Antibody Fv mutants against GrdX

The target is the GrdX protein from an unclassified Aminobacterium, possibly just one domain of it.

Target sequence: MRILSNNPRVISAFSQAESIKGSASLVLEFARKYIHVGFVLFAHPLAGNARLCRNPYRSVVLDGPQNEVCARSVLWIDDAIERLSRGQFDSDIAKQDDYSFIDYDLLLSTIRLNIT

Starting Fv, with VH and VL each numbered sequentially: VH: DVQLQQSGAELVRPGASVKLSCKASGYNFLVDSMHWVKQTPVHGLEWIGAIDPVLDTTAYSQKFKGKATKTADKSSSTAYMELRSLTSEDSAVYYCTIRRDFDDNGDYWGQGTLVTVSS VL: DIVMTQSPKSMSMSVGERVTLSCKASENVYKRLSWYQQKPEQSPKLLIYGASNRYTGVPDRFTGSGSATDFTLTLSSVQAEDLADYYCGQHYGQTATFGAGTKLELK

Modelled complex:
Amino acid sequence: MRILSNNPRVISAFSQAESIKGSASLVLEFARKYIHVGFVLFAHPLAGNARLCRNPYRSVVLDGPQNEVCARSVLWIDDAIERLSRGQFDSDIAKQDDYSFIDYDLLLSTIRLNIT
Amino acid sequence: DVQLQQSGAELVRPGASVKLSCKASGYNFLVDSMHWVKQTPVHGLEWIGAIDPVLDTTAYSQKFKGKATKTADKSSSTAYMELRSLTSEDSAVYYCTIRRDFDDNGDYWGQGTLVTVSS
Amino acid sequence: DIVMTQSPKSMSMSVGERVTLSCKASENVYKRLSWYQQKPEQSPKLLIYGASNRYTGVPDRFTGSGSATDFTLTLSSVQAEDLADYYCGQHYGQTATFGAGTKLELK
Repeated sequence: MRILSNNPRVISAFSQAESIKGSASLVLEFARKYIHVGFVLFAHPLAGNARLCRNPYRSVVLDGPQNEVCARSVLWIDDAIERLSRGQFDSDIAKQDDYSFIDYDLLLSTIRLNIT
Repeated sequence: DVQLQQSGAELVRPGASVKLSCKASGYNFLVDSMHWVKQTPVHGLEWIGAIDPVLDTTAYSQKFKGKATKTADKSSSTAYMELRSLTSEDSAVYYCTIRRDFDDNGDYWGQGTLVTVSS
Repeated sequence: DIVMTQSPKSMSMSVGERVTLSCKASENVYKRLSWYQQKPEQSPKLLIYGASNRYTGVPDRFTGSGSATDFTLTLSSVQAEDLADYYCGQHYGQTATFGAGTKLELK
């Protein structure tokens, strides 16, 4: 299991998560890099609807690698990157803590659904 | 199973340029960012910068911006670093290195390349 | 750039003494800190990753601790083979900056 994140809560809670200093889009570009060498997404990066493309924090969970590139993961990551590219992240400082928690909570749910 | 093989020692004149190479053995070149590190007795280990060959992104330490240029050749799994306008202060051992958080939390260092700038 | 500050610059010890090395980061690096040992004419070798986890083959006399900005490396009982330079390095985000090092010498 591999975790990529720009979210302080995730970086603090998961010592082996790859820390990305940058935007949510950069997190997805790193995930795309791994997918093309055989890693597989646990879930669509925009799963959970309420996370909307405006959340500045993004966490992604990968499994593998496997020998072949996962077509589903390529479709999911390209869709997510495209959706993030169309909008603007919410830069409201007052909401950063809530956005951070939402992303963290969705990450925990994704892990639970795919491990147990 | 990642091995980093660096080019041989260089003896160069002040004002010249030198291009160092670092070849990664195996599959991981496209996943890992390649970092370059300078070592002198006075300053110890100094991070020069990194290149991600897939994202086509580079990062430089502010100290080395303008001094160092990094490139990569994906087909040969080789990273390059060019140092320009050499002075005696550029005499050092230069390492390439990869740090991996997600696999075995290991790191991989090349053997180092000695650059000597002499008048 | 994230600046890493190590102290002391050098230290003279007798075998069996307890040693504590300090590393401070200019900004929060969480637990994204490694400790390295380097002997003459060798490449640096990883000792500690994630602030406190010993790398494979590292003796248990080496203990790392800390988080955020303040980190320590402790040797519970220094051995002759521990004479080396010690560096901390951060790997938060896409950078990998290092401290200036601590030289460990025998008296």

Every structure here is computed, and every statement about binding comes from a prediction of the interface rather than a measurement.

1. The swap is VH Y27->L, and the modelled interaction gets stronger. Neither the tyrosine nor the leucine makes a steady contact with the target from this CDR-H1 position, so the contacts don't explain the gain. A smaller, aliphatic side chain might let the loop settle differently, but that is a guess. VH L27 is carried forward, and this mutant becomes the best design so far.

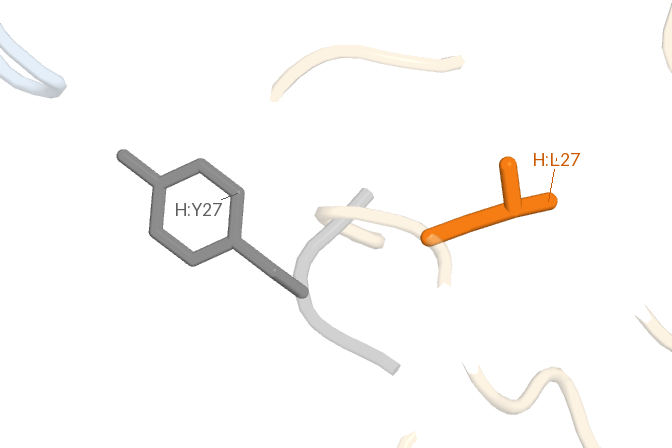
VH Y27->L, with the old side chain in gray and the new one in orange; target residues are blue in the close-ups, but none is near enough to appear here. The close-ups each come from a single predicted structure, whose polar contacts are dashed; the discussion ignores those that don't recur across predictions.

2. This mutant combines VH D52->L with VH D101->Q, and predicted affinity is much lower. VH D52, in CDR-H2, lies against target K33 and forms a salt bridge with it, while VH D101, in CDR-H3, only grazes target Q16, A17 and S19. The mutant has no reliable docked position. Leucine is close to aspartate in size but cannot pair with a lysine's charge, which makes the lost bridge a reasonable suspect, though the two effects can't be separated. Neither swap is kept.

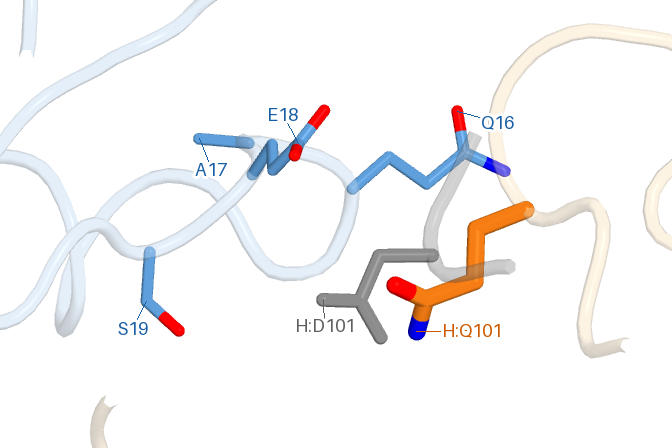
VH D101->Q beside target Q16, A17, E18 and S19.

3. With VH V54->A, the modelled interaction gets far weaker. The CDR-H2 valine rests against target K33, whereas alanine hardly reaches it. A lysine has a long hydrocarbon stem beneath its charged tip, so it can take a nonpolar partner as well as an acidic one. Removing the valine's two methyl groups probably leaves that stem poorly covered. Valine stays.

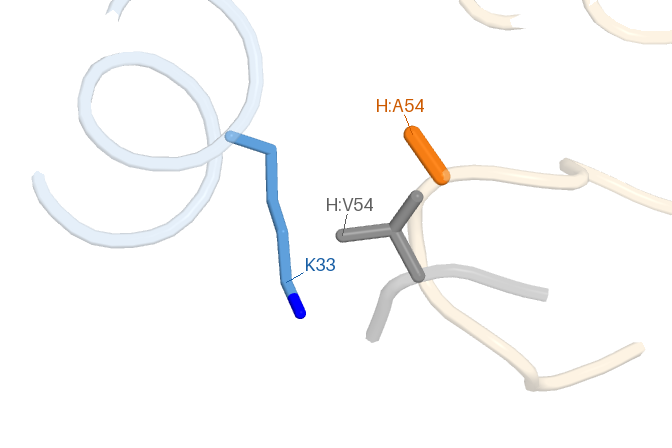
VH V54->A next to target K33.

4. Next come VH L55->Y and VH F102->Y together, and predicted affinity drops sharply. VH L55, in CDR-H2, sits against E29, F30 and K33 on a target helix, and VH F102, in CDR-H3, leans on target R2. With both tyrosines in, the complex can't be placed with confidence. One swap replaces a branched side chain with a larger ring, and the other adds a hydroxyl that needs room and a hydrogen-bond partner. Either could spoil the fit, and both are dropped.

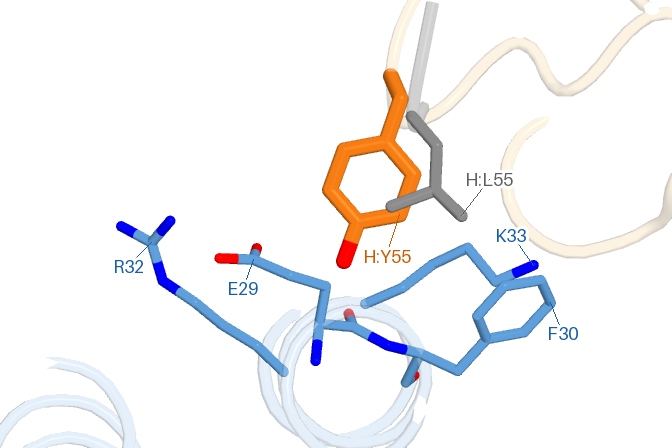
VH L55->Y with target E29, F30, R32 and K33.

5. VL E27->K makes the modelled interaction much weaker. The glutamate, in CDR-L1, forms a salt bridge with K21 in a target loop, and the lysine mutant has no dependable binding arrangement. Reversing the charge removes an attraction and may put two positive groups close together. This mutant alone can't tell us which matters more. It is set aside.

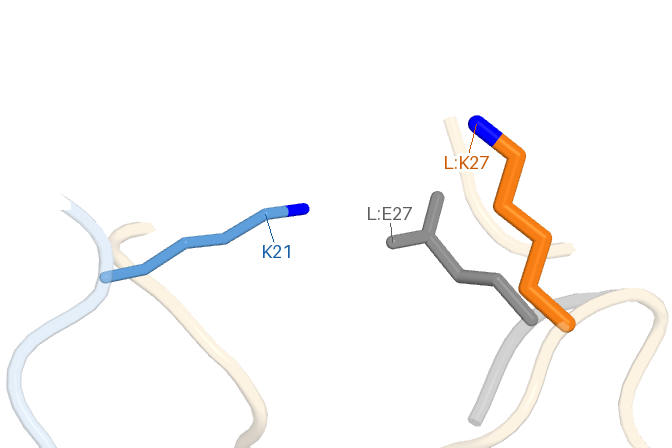
VL E27->K near target K21.

6. Pairing VH D103->A with VL Y92->K gives a far lower predicted affinity. Beforehand, VH D103 in CDR-H3 makes a salt bridge with target R2, and VL Y92 in CDR-L3 lies against target S19 and K21. Afterwards there is no trustworthy pose to inspect. The pair removes an acid facing an arginine and replaces a ring with a positive charge beside a lysine. Both look unfavorable, but the blame can't be divided, and neither swap goes forward.

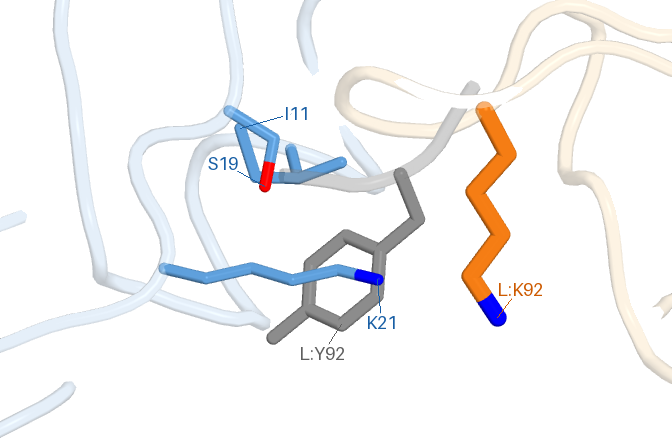
VL Y92->K among target I11, S19 and K21.

7. For VL Y92->S on its own, predicted affinity is much lower. The tyrosine's contacts with target S19 and K21 give way to a complex with no well-defined geometry. Serine keeps a hydroxyl but has neither the reach nor the flat surface of the ring. Since lysine also lacks that surface, both mutants at this position fit the idea that the target loop needs something broad to lie against. Tyrosine is retained.

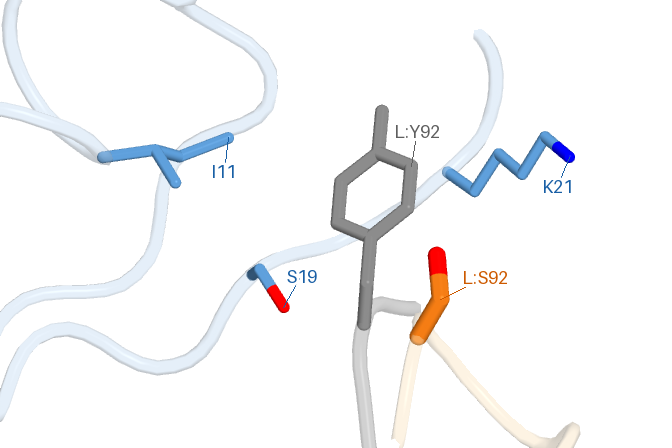
VL Y92->S with target I11, S19 and K21 nearby.

8. The swap here is VL E27->A, and the modelled interaction weakens greatly. Alanine cannot make the salt bridge to target K21, and no convincing docking emerges. Because alanine is neutral, repulsion isn't needed to explain a loss at this position. The simplest reading of mutants 5 and 8 is that the glutamate itself helps hold this version of the complex together, so it stays.

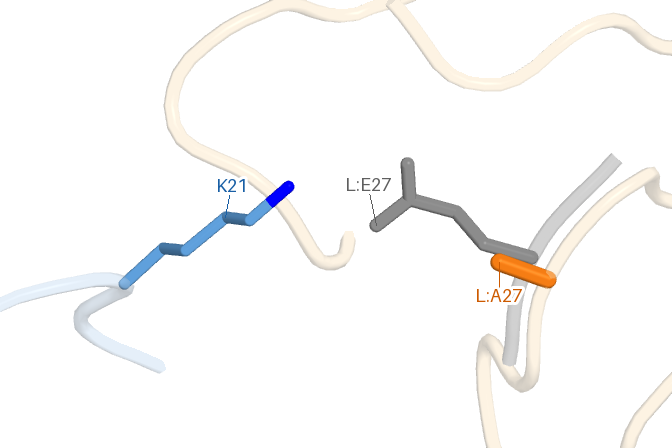
VL E27->A beside target K21.

9. VH D52->I is made along with VH D101->T, and predicted affinity falls a long way. Where VH D52 both touches target K33 and pairs with its charge, isoleucine has no steady contact. VH T101 just brushes target Q16, having lost the aspartate's faint contacts with A17 and S19. Elsewhere, VH F102 picks up target E18, and VL Q94 loses its hydrogen bond to the backbone of target K21. Changes reaching into VL suggest that the whole Fv shifts, perhaps because K33 is no longer anchored, though neither swap is isolated. Both are discarded.

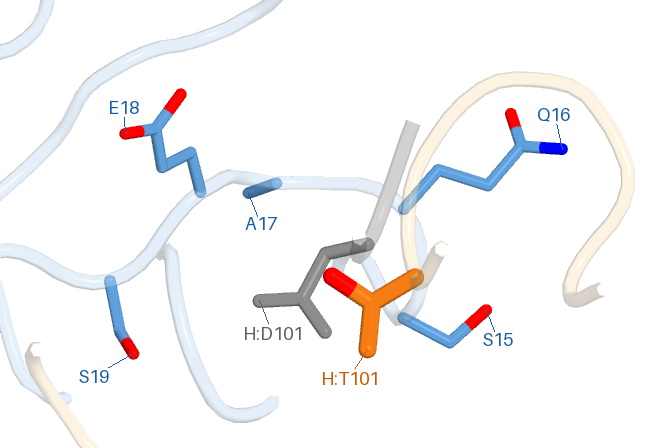
VH D101->T alongside target S15, Q16, A17, E18 and S19.

10. After VL R32->S, the modelled interaction is far weaker. This CDR-L1 arginine hydrogen-bonds to the backbone of target I11, F14, S15 and A17 and also rests on S15, around the point where a helix runs into a loop. Exposed backbone carbonyls in such a spot suit a long hydrogen-bond donor. Serine is probably too short to reach them, and the mutant finds no reliable placement. The best design so far is unchanged.

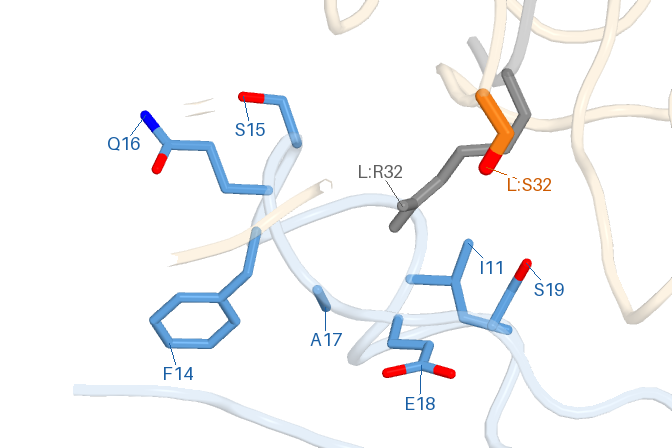
VL R32->S facing target I11 and the stretch from F14 to S19.

11. Combining VH D101->S and VL E27->I lowers predicted affinity by a wide margin. The original residues supply marginal contacts with target Q16, A17 and S19 from VH, and the salt bridge to target K21 from VL. The mutant's docking is too uncertain to read. Mutants 5 and 8 suggest that losing the glutamate could be enough, so this says little about serine at VH 101. Neither swap is adopted.

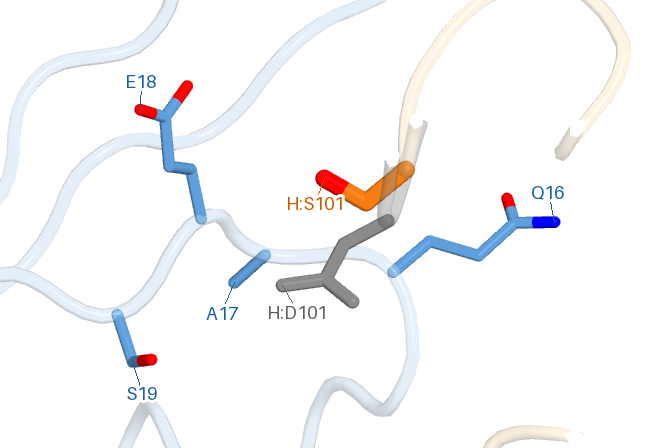
VH D101->S near target Q16, A17, E18 and S19.

12. VL Q94->V leaves the modelled interaction much weaker. The CDR-L3 glutamine hydrogen-bonds to the backbone of target K21 and touches target F30, while the valine mutant has no credible binding pose. A nonpolar residue might seem a good neighbor for phenylalanine, but valine is shorter and its side chain cannot hydrogen-bond. The site probably needs glutamine's reach and polar tip, and glutamine remains.

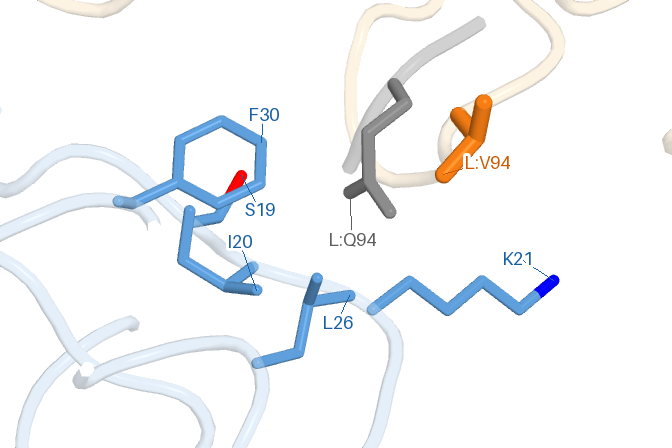
VL Q94->V with target S19, I20, K21, L26 and F30.

13. This mutant carries VH L30->W and VL R32->Q, and predicted affinity is higher. At VH 30, in CDR-H1, neither residue has a steady target contact at this stage. At VL 32, glutamine keeps the hydrogen bond to the backbone of target A17, gives up the arginine's other backbone bonds and its contact with S15, and instead rests on I11 and hydrogen-bonds to S19. Its amide can both donate and accept, and it reaches further than the serine of mutant 10, which may be why it suits this loop.

The interface also rearranges. VH F29 gains target V37, VH F102 gains target F39, and VL K31 gains target S15. Target K21 loses both its salt bridge with VL E27 and its contact with VL Y92, so that bridge is evidently not needed in every arrangement. Neither swap is tested alone, so the credit belongs to the pair. Both join VH L27 in the best design so far.

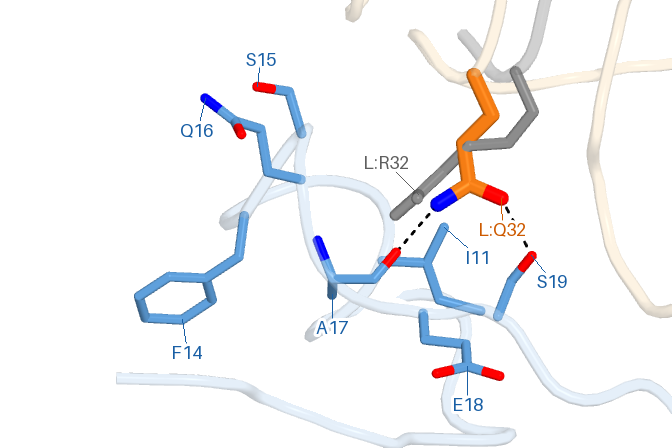
VL R32->Q facing target I11 and residues F14 through S19.

14. With VH D103->G and VL Y30->P, the modelled interaction becomes far weaker. VH D103 no longer has a steady target contact by this point, but VL Y30, in CDR-L1, covers P8, I11 and S12 on a target helix. The mutant can't be docked with any certainty. Proline removes the aromatic surface and constrains the backbone, while glycine may loosen CDR-H3, so either could contribute. Both are left behind.

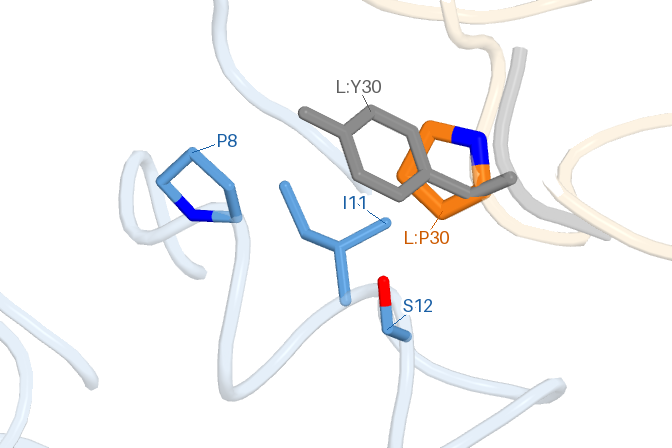
VL Y30->P against target P8, I11 and S12.

15. VH D52->Y, with no other swap, gives a much lower predicted affinity. The salt bridge to target K33 disappears, and tyrosine makes no steady contact in its place. VH V31 moves its backbone hydrogen bond from target K33 to R2 and now touches F39, and VH D32 forms a salt bridge with target R2. Meanwhile, VH F29 loses target V37 and VH F102 loses target Y34. VH appears to slide away from the K33 helix, and the new contacts don't compensate. This is the cleanest evidence for a small acid at VH 52, which is kept.

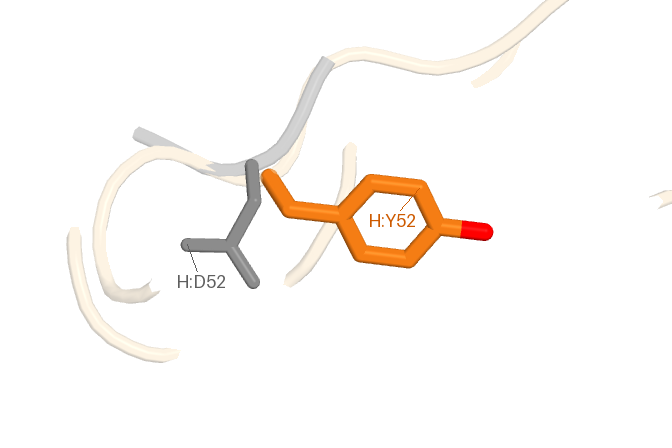
VH D52->Y, with no target residue close enough to be drawn.

16. The swaps are VH D52->G and VL Y30->T, and the modelled interaction is greatly weakened. Glycine has no side chain to pair with target K33, and threonine offers much less surface than tyrosine to target P8, I11 and S12. No confident arrangement of the complex results. Losing the aspartate may suffice, given mutant 15, so the cost of threonine is unknown. The best design so far stands.

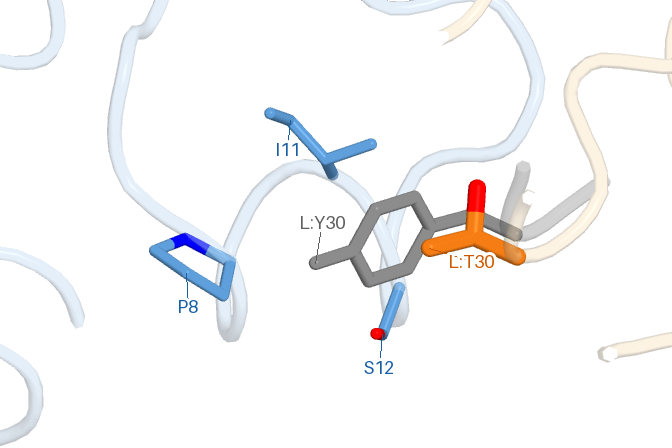
VL Y30->T beside target P8, I11 and S12.

17. When VL Q32->W is combined with VL Y49->H, predicted affinity is far lower. VL Q32 touches target I11 and hydrogen-bonds to S19 and the A17 backbone, and VL Y49, a framework residue, rests on target Q16. The mutant has no reliable pose. Tryptophan may be too bulky and rigid to reproduce the amide's bonds, and histidine offers a smaller, more polar ring than tyrosine. Their effects can't be told apart, and neither is kept.

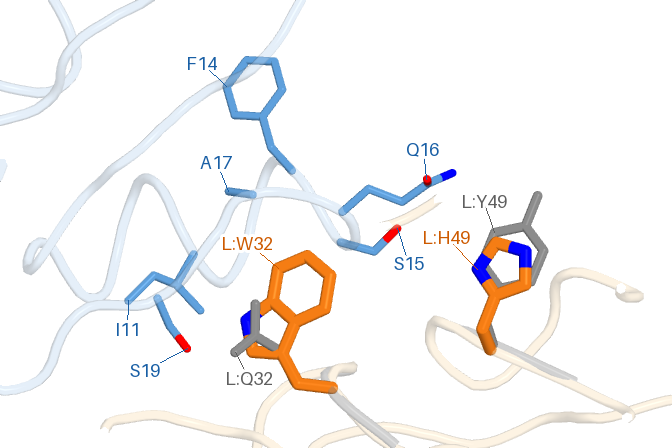
VL Q32->W and VL Y49->H with target I11, F14, S15, Q16, A17 and S19.

The best design overall is mutant 13, carrying VH Y27->L, VH L30->W and VL R32->Q. Its predicted affinity is higher than that of the starting Fv, and its modelled interface is moderately confident.

Final sequence: VH: DVQLQQSGAELVRPGASVKLSCKASGLNFWVDSMHWVKQTPVHGLEWIGAIDPVLDTTAYSQKFKGKATKTADKSSSTAYMELRSLTSEDSAVYYCTIRRDFDDNGDYWGQGTLVTVSS VL: DIVMTQSPKSMSMSVGERVTLSCKASENVYKQLSWYQQKPEQSPKLLIYGASNRYTGVPDRFTGSGSATDFTLTLSSVQAEDLADYYCGQHYGQTATFGAGTKLELK

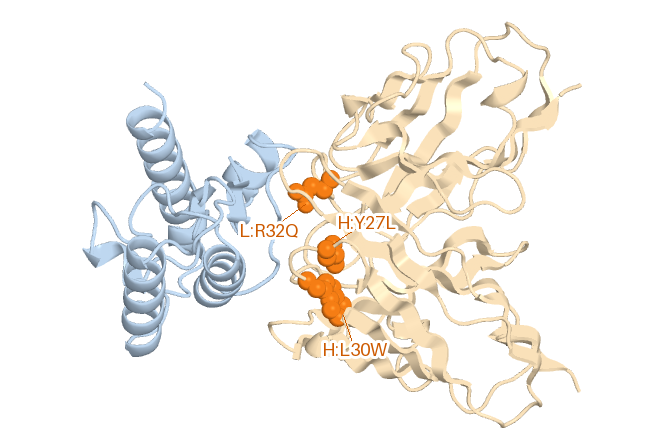
The whole final complex, with the target in pale blue, the Fv in pale orange and the side chains that differ from the start as orange spheres.

On the VH side, the predictions favor holding target K33 in several ways at once: an acid at VH D52 for its charge, a branched nonpolar residue at VH V54 for its stem, and a backbone hydrogen bond from VH V31. Around it, the nonpolar VH F29, V31, L55 and F102 together cover target E29, F30, Y34, V37, F39 and R2, although none of these four is tested alone.

On the VL side, they favor rings for packing and polar groups with enough reach for the target loop. VL Y92 lies on target S19, and VL Y30 covers P8, I11 and S12, though VL 30 is only changed in pairs. A long hydrogen-bonding side chain suits VL 32, with glutamine alongside VH W30 in the best design, and VL Q94 reaches the backbone of target K21. The VL G93 backbone binds target S19, while VL Y49 and VH N105 meet target Q16. VL E27 is worth keeping because every mutant replacing it fares much worse, even though its salt bridge is absent from the final model.

The predictions argue against removing the acid at VH 52, shrinking VH 54, VL 32 or VL 92 to alanine or serine, putting valine at VL 94, and adding positive charge near target K21. Both predicted gains include a CDR-H1 swap with no steady target contact, so positions just outside the interface also deserve a look.